Editing a nanobody against a Cohnella DUF5085 family protein

The target is a DUF5085 family protein from Cohnella, or possibly one domain of it: MKEVNGIAQLGEIIDYKNKITELILSDADLCKALYYSENNFLDQPEISDSALLLYSKVFPYLFVPKVETVPSTFLTVSAGGYSKVHDVYHSGLIIIRIFTHRDLHRTSYEYTRTDYVMRKMDGFLSNAKGFGIGRLQFNEMNPLTVNEDYQGVYLQYKCVDFN

The starting nanobody, numbered sequentially rather than by an antibody scheme, is: QVQLQESGGGLVQAGGSLRLSCAASGTDVGIFLMGWYRQAPGKEREFVATIFYFGNTKYADSVKGRFTISRDNAKNTVYLQMNSLKPEDTAVYYCAVILLSDSPGSPPKFYWGQGTQVTVSS

Backbone model:
């Protein structure tokens, strides 16, 4: 049954964020990139209990690390920018923020840690189904500066759903 | 005030099977993940298996291929089918759940069961 007054639409936001969080925690190599500080993170053991990353590296809301936070790469999932498109549709943005401590960007590979995580997230979300009607549409990617110690990127994907 | 009720533990011969259950009640919000941990005497609690809301699973290496986790969302119940049991599987098995909030500043809450004893004899 379709809800009136947008309450069901807000419930869909919760589901989308939970689905993305589950995708992140289910990917073995992405979990390594987030868990290990070693520059050869892909060579490290798999993280079987990936729930350890929830609320330590992966946040389904806006997060800013404190000064005393152990240097890490953080991944946040949020939603915003919702508006009506027509009488029967609305659109919104899924927003992924990836930011890495200045000491952890360099890796043993041909890419930075942030670039690796960005590529994995885009692989999950680009043209993905299950986030409203149709497929997610890439909106934009830009640099992100969180503070003196943390820099990265944000990604935005547009979703459309019924009102 | 999530309440977790484990059942299905017991004594079993090596090579045998058991099925653990954990029913969750007392929550209006969906359960993001349900899982099993175990603790043998004198050892730290260790991860066994997890199943997420949308059906993805993860297993500790020591149980892959022998244990299967599943859930029944209508009953808010998680199951652990344990086959080919070994004496090394002897432990208290704990159910754990995580509820996710969509509100900033309201982090997920971990809830633990009381545990159920599994004993595997030679």
């Amino acid at each position: 049954m379709k809800e009136v007054n947008g309450i069901a639409q807000l419930g869909e936001i919760i589901d989308y964020k939970n689905k993305i969080t589950e995708l992140i925690l289910s990917d073995a190599d992405l979990c390594k990139a987030l868990y290990y500080s070693e520059n050869n993170f892909l060579d490290q053991p798999e993280i079987s209990d990936s729930a350890l990353l929830l609320y330590s590296k992966v946040f389904p809301y806006l997060f800013v690390p404190k000064v005393e936070t152990v240097p890490s790469t953080f991944l946040t999932v949020s939603a915003g920018g919702y508006s009506k498109v027509h009488d029967v549709y609305h659109s919104g943005l899924i927003i992924i923020r990836i930011f890495t401590h200045r000491d952890l960007h360099r890796t043993s590979y041909e890419y930075t840690r942030t670039d690796y995580v960005m590529r994995k997230m885009d692989g999950f979300l680009s043209n993905a189904k299950g986030f409203g009607i149709g497929r997610l549409q890439f909106n934009e990617m830009n640099p992100l500066t969180v503070n003196e110690d943390y820099q990265g990127v944000y990604l935005q994907y547009k979703c459309v759903d019924f009102n | 005030q999530v309440q977790l009720q484990e059942s299905g533990g017991g004594l079993v011969q090596a090579g045998g099977s058991l099925r653990l259950s954990c029913a969750a009640s007392g929550t209006d919000v969906g359960i993001f993940l349900m899982g099993w941990y175990r603790q043998a005497p004198g050892k730290e609690r260790e991860f066994v298996a997890t199943i997420f809301y949308f059906g993805n699973t993860k297993y500790a290496d020591s149980v892959k291929g022998r244990f299967t986790i599943s859930r029944d969302n209508a009953k808010n119940t998680v199951y652990l089918q344990m086959n080919s049991l070994k004496p090394e599987d002897t432990a208290v098995y704990y159910c754990a759940v995580i509820l996710l909030s969509d509100s900033p500043g309201s982090p997920p809450k971990f809830y633990w069961g009381q545990g159920t004893q599994v004993t595997v004899s030679s």

All structures and binding outcomes here come from calculation, not from experiment.

What do F32R, F54Y and P108L do to the starting binder? Its F32 lies against target N18, T21, E22, L25 and L54, its F54 against target N18, K19 and E22, and its P108 against target L54 and Y55. Predicted affinity is far lower. No reliable pose emerges, so contacts cannot explain the loss, though burying a charge at position 32 may be costly.

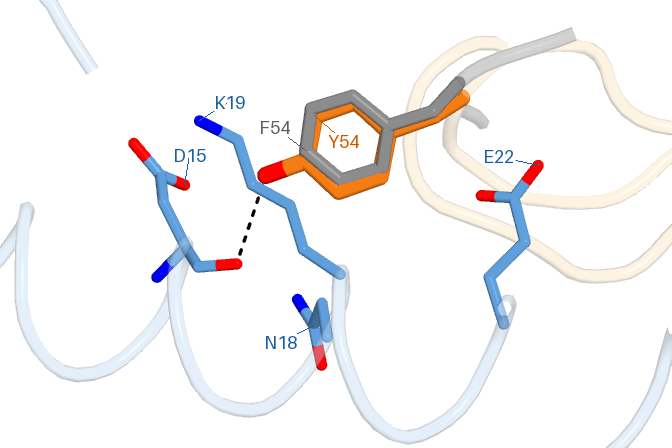
Binder edit F54Y beside target D15, N18, K19 and E22, with the old side chain gray, the new one orange and target residues blue. The close-ups each come from a single predicted structure, whose polar contacts are dashed; the text goes by what most predictions agree on, which may be fewer bonds.

How do L33F, F54H and P108V compare with the same parent sequence? Binder L33 grazes target A51, while F54 and P108 make the contacts just described. This variant is a predicted loss. F33 now rests on target A51, H54 trades packing on target N18 for a hydrogen bond to D15, and V108 lacks the contact with target L54. The new interactions may not repay the lost packing.

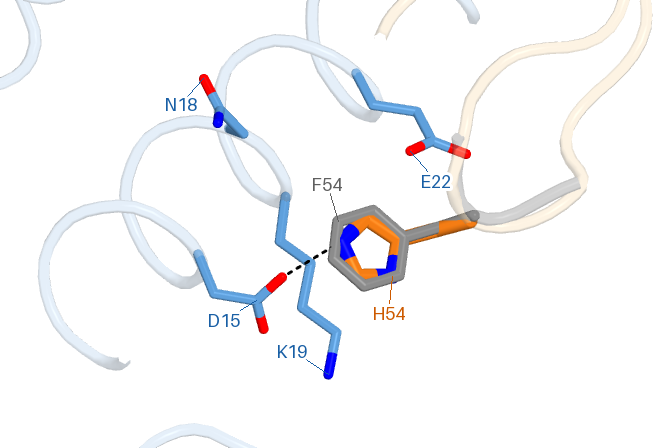
Binder edit F54H with target D15, N18, K19 and E22.

What happens with Y53I, D102Y and P108Y? Binder Y53 only brushes target E22, and D102 target I14, whereas P108 leans on target L54 and Y55. The calculation strongly disfavors the variant. It cannot place the binder with confidence, so the responsible edit is unknown.

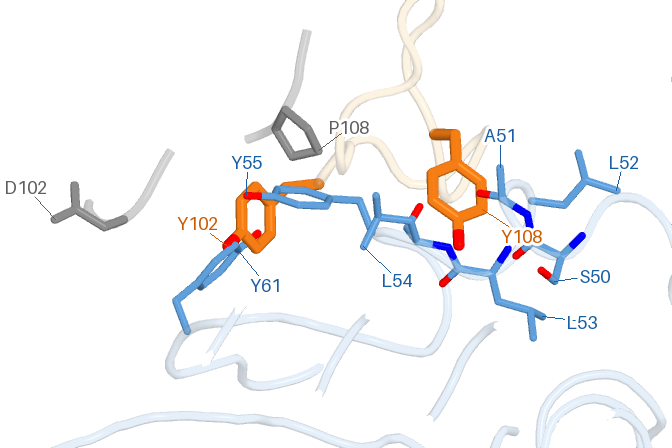
Binder edits D102Y and P108Y, laid onto the parent's pose, near target S50 to Y55 and Y61.

What about V29F, Y53L and P107E? Binder V29 has no stable contact, Y53 skims target E22, and P107 rests on target Y55. Predicted affinity is higher, and all three edits enter the parent sequence. L53 makes a backbone hydrogen bond to target E22. E107 hardly reaches target Y55, but binder L100 gains packing on target L54 and Y55. The loops may settle more snugly, although no single edit can take the credit.

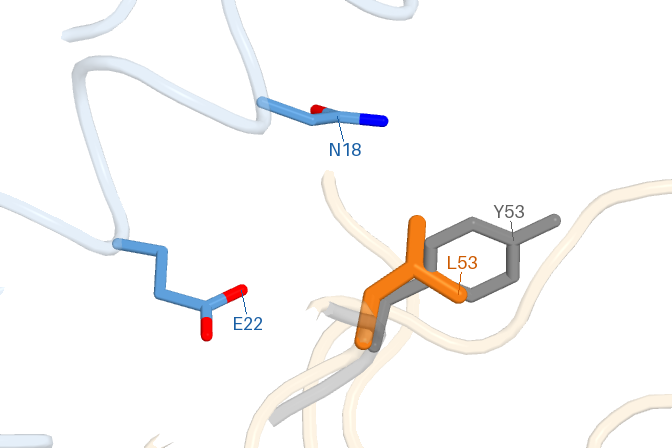
Binder edit Y53L with target N18 and E22.

How does the new parent sequence respond to F52H, N56D and L100V? Binder F52 covers target E22 and L25, and N56 hydrogen-bonds to that glutamate and touches target S26. Binder L100 reaches target N18, T21, L54, Y55 and P60. A large predicted loss follows. There is no dependable pose to inspect, but repulsion between D56 and target E22 is one possible cause, and reduced hydrophobic packing another.

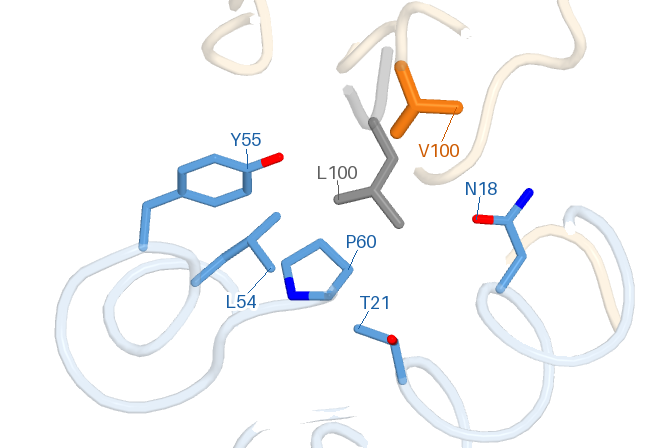
Binder edit L100V, laid onto the parent's pose, with target N18, T21, L54, Y55 and P60.

What comes of L99F, D102Y and S103E, all in CDR3? Binder L99 and D102 have no lasting contacts, and S103 grazes target Y61. The calculation favors this variant, which becomes the parent sequence. Y102 packs against target I14, K17 and P60 and hydrogen-bonds to N18, which binder L100 releases. F99 and E103 add no contacts. A ring with a polar tip plausibly suits this mixed patch, but the tyrosine is not tested alone, and it also appeared in a strongly disfavored variant.

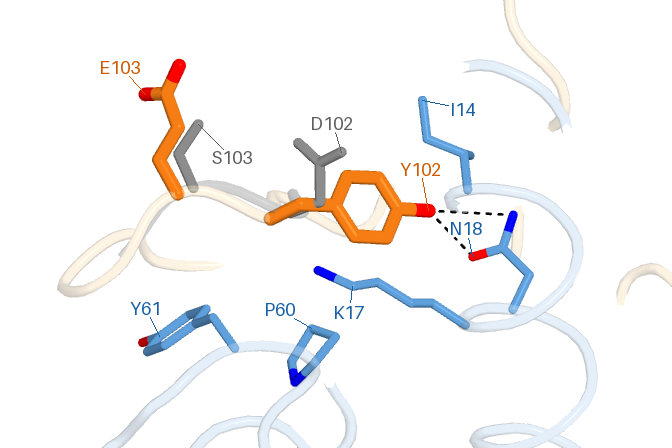
Binder edits D102Y and S103E with target I14, K17, N18, P60 and Y61.

Where do F54L, N56V and L100G lead? Binder F54 spans target N18, K19 and E22, N56 meets target E22 and S26, and L100 sits on target T21, L54 and Y55. Predicted affinity is much lower. The new leucine misses target N18, V56 loses the hydrogen bonds to target E22, and G100 keeps only a trace of contact with target Y55. The pose shifts, and binder K58 loses its salt bridge to target E46. Trimming several supports together probably unsettles the interface.

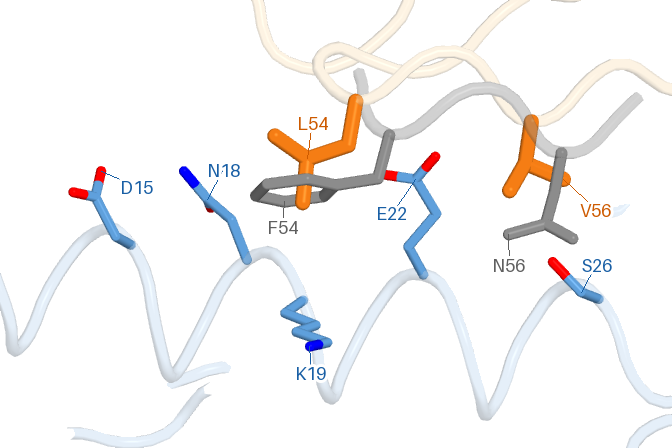
Binder edits F54L and N56V with target D15, N18, K19, E22 and S26.

What is the effect of L53M, N56T and G105S? Binder L53 contacts target N18 and E22, N56 hydrogen-bonds to target E22, and G105 brushes target Y61. Predicted affinity is about the same, and the parent sequence stays. Each replacement keeps the old contacts, with the threonine hydroxyl presumably standing in for the asparagine amide. Nearby, binder K58 exchanges target E46 and S48 for S26, and binder Y59 loses its backbone bond to target S48.

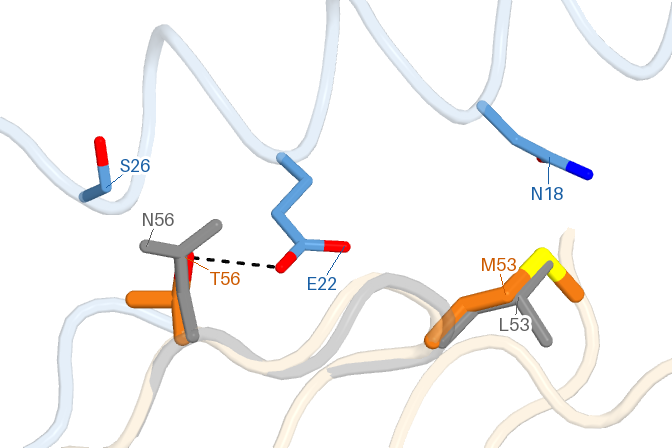
Binder edits N56T and L53M with target N18, E22 and S26.

How do F32N, G55K and P104L fare? Binder F32 bridges the target's N18 to L25 stretch and L54, G55 makes a backbone hydrogen bond to target E22, and P104 lies on target Y61. The predicted loss is large. N32 merely grazes target N18, K55 loses the backbone bond, and L104 moves to target L62. A small polar side chain probably cannot fill the ring's place, and glycine may permit a turn that lysine strains.

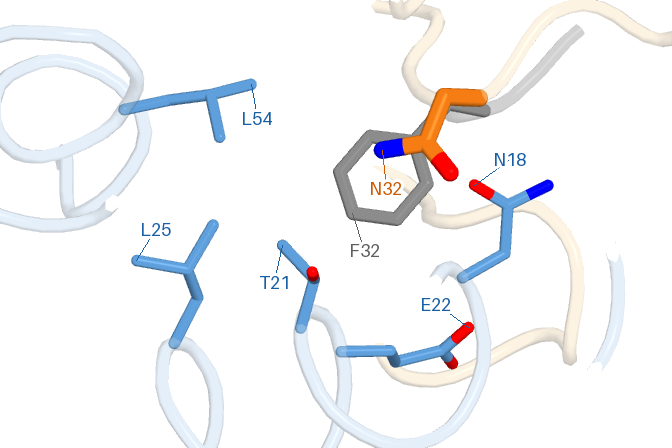
Binder edit F32N with target N18, T21, E22, L25 and L54.

What if the edits are D28V, F32Y and S101F? Binder D28 has no regular partner, F32 occupies that same patch, and S101 makes a backbone hydrogen bond to target Y55. The variant is disfavored by the calculation. Contacts at positions 28 and 101 are unchanged. Y32 hydrogen-bonds to the backbone of target N18 and E22 but leaves target L25 and L54, suggesting that the hydroxyl draws the ring away from its hydrophobic partners.

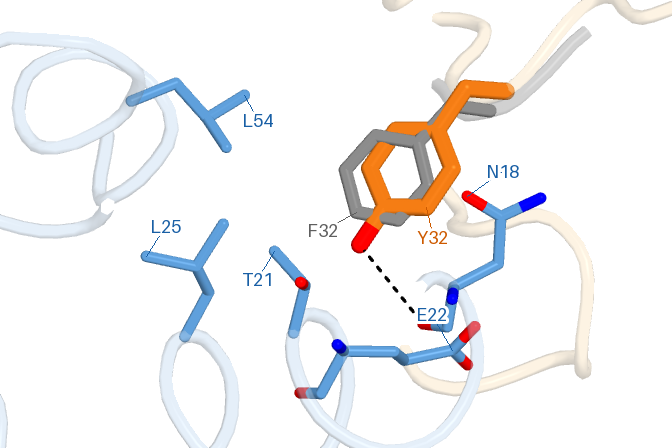
Binder edit F32Y with target N18, T21, E22, L25 and L54.

What follows from D28I, F52M and Y102I? Binder D28 is unengaged, F52 covers target E22 and L25, and Y102 meets target I14, K17, N18 and P60. Predicted affinity falls sharply. I28 stays unengaged and M52 adds target S26, but I102 retains only target I14. Binder K58 and K64 also lose their salt bridges to target E46. Removing either ring, or those charge pairs, could account for the drop.

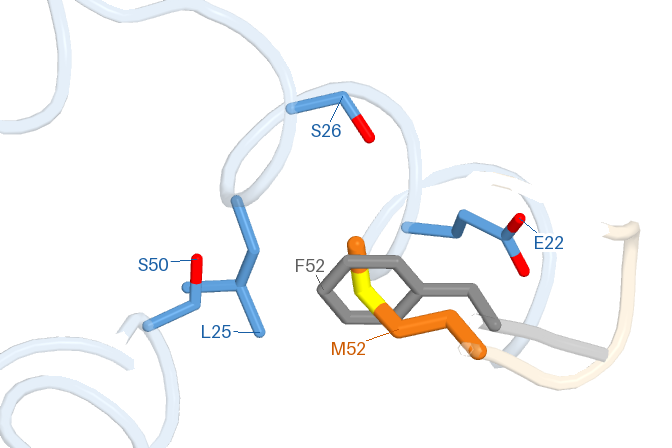
Binder edit F52M with target E22, L25, S26 and S50.

How does the calculation treat F54D, E103I and P104V? Binder F54 lies along target N18, K19 and E22, while E103 skims target Y61 and P104 presses against it. The variant is heavily disfavored. The CDR3 replacements keep similar contacts, but D54 puts a negative charge beside target E22, and binder L53 and G55 lose their backbone bonds to that glutamate. Repulsion likely disturbs the fit of CDR2.

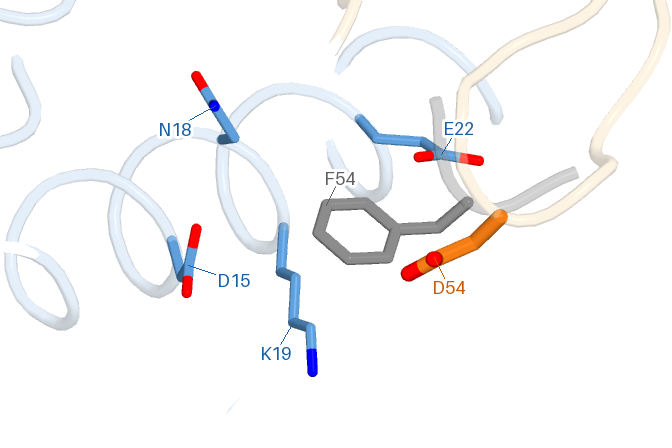
Binder edit F54D with target D15, N18, K19 and E22.

And F54I with I98Y and G105T? Binder F54 again starts on target N18, K19 and E22, I98 touches target L54, and G105 grazes target Y61. The result is a large predicted loss. Y98 adds target Y55, but I54 misses target N18, T105 has no stable contact, and binder S106 loses its backbone bond to target Y61. Histidine, leucine and aspartate at binder position 54 also miss N18, hinting that the broad phenyl ring matters, though other edits always accompany its removal.

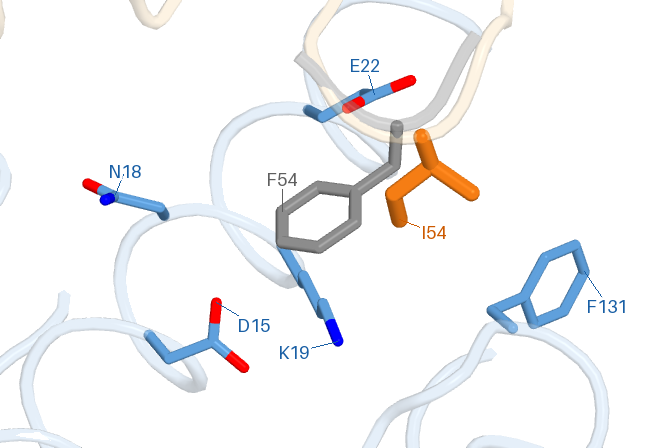
Binder edit F54I with target D15, N18, K19, E22 and F131.

What do F32M, Y102F and E107T bring? Binder F32 reaches target L25 and L54 as well as N18, T21 and E22, Y102 hydrogen-bonds to target N18, and E107 brushes target Y55. Predicted affinity is lower. M32 loses both target leucines, F102 keeps the tyrosine's packing without its hydrogen bond, and T107 remains marginal. Either the missing ring or the missing hydroxyl could be responsible.

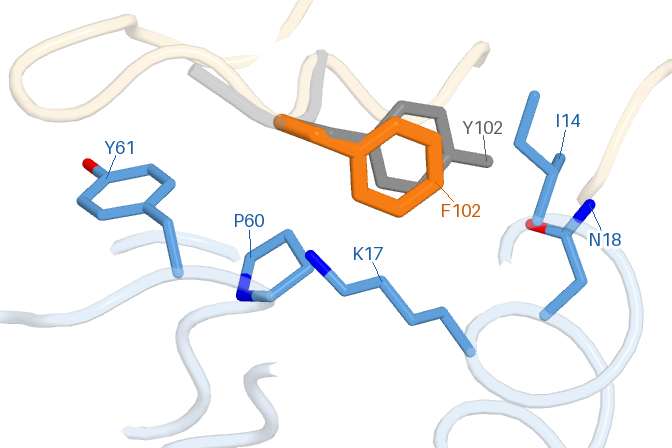
Binder edit Y102F with target I14, K17, N18, P60 and Y61.

How do D28L, F32T and L100W work out? Binder D28 makes no consistent contact, F32 fills its usual patch, and L100 rests on target T21, L54 and Y55. The calculation gives a much lower affinity. L28 finds no partner, while W100 keeps the leucine's contacts, adds target P60 and hydrogen-bonds to target N18. T32, however, only skims that asparagine. The tryptophan may fail to compensate for losing F32, or may itself crowd the site.

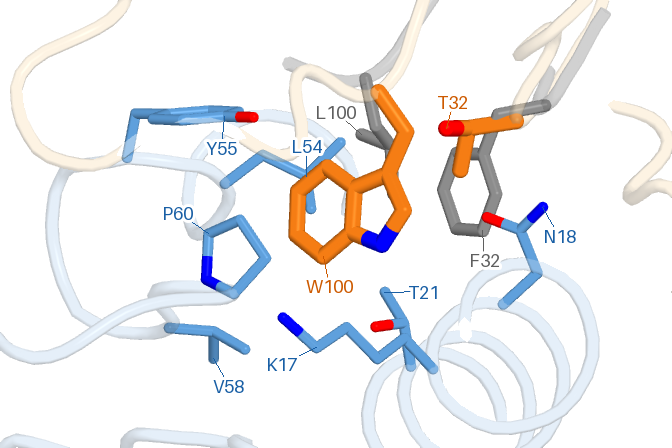
Binder edits L100W and F32T with target K17, N18, T21, L54, Y55, V58 and P60.

What happens when F99L and Y102D restore two starting residues alongside P108L? Binder F99 has no stable contact, Y102 meets target I14, K17, N18 and P60, and P108 touches target Y55. Predicted affinity is essentially unchanged, so the parent sequence is kept. D102 forms a salt bridge with target K17 and touches P60, and L108 spreads over target L52, L54 and Y55. These gains, with added packing by binder L100, may offset the lost tyrosine. They also suggest that P108L alone does not explain the first variant's loss.

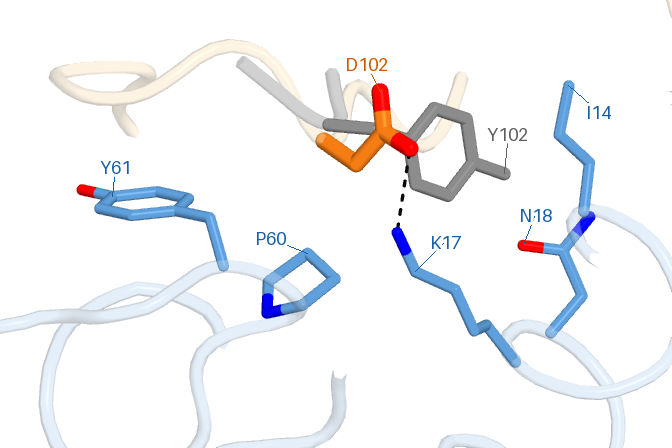
Binder edit Y102D with target I14, K17, N18, P60 and Y61.

The best design carries V29F, Y53L, L99F, D102Y, S103E and P107E, with a confidently modelled interface and far higher predicted affinity than the start: QVQLQESGGGLVQAGGSLRLSCAASGTDFGIFLMGWYRQAPGKEREFVATIFLFGNTKYADSVKGRFTISRDNAKNTVYLQMNSLKPEDTAVYYCAVIFLSYEPGSEPKFYWGQGTQVTVSS

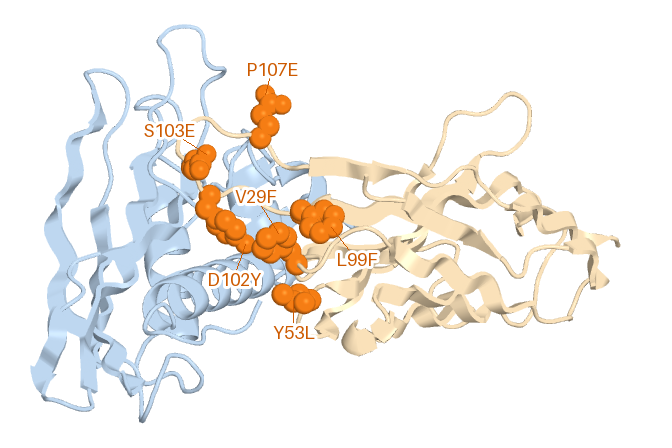
The whole final complex, with the target pale blue, the binder pale orange and side chains that differ from the start as orange spheres.

The predictions favor phenylalanines at binder positions 32, 52 and 54, covering the target helix from N18 to L25, with F32 also reaching target L54. They favor a CDR2 whose backbone hydrogen-bonds to target E22 through L53, F54, G55 and N56, with a small neutral polar side chain, asparagine or threonine, at 56. In the framework, binder Y37, F47 and Y59 meet target S48 and D49, while binder K58 and K64 pair with target E46.

In CDR3, the favored design sets hydrophobic I98 and L100 against target L54, and P104 and P108 against target Y61 and Y55, respectively. Position 102 suits tyrosine, or aspartate facing target K17 when accompanied by leucines at 99 and 108. Since edits always come in groups, these preferences are inferences. The calculations argue against replacing the three phenylalanines, placing acids beside target E22, shrinking binder L100, or giving up central packing for new contacts elsewhere.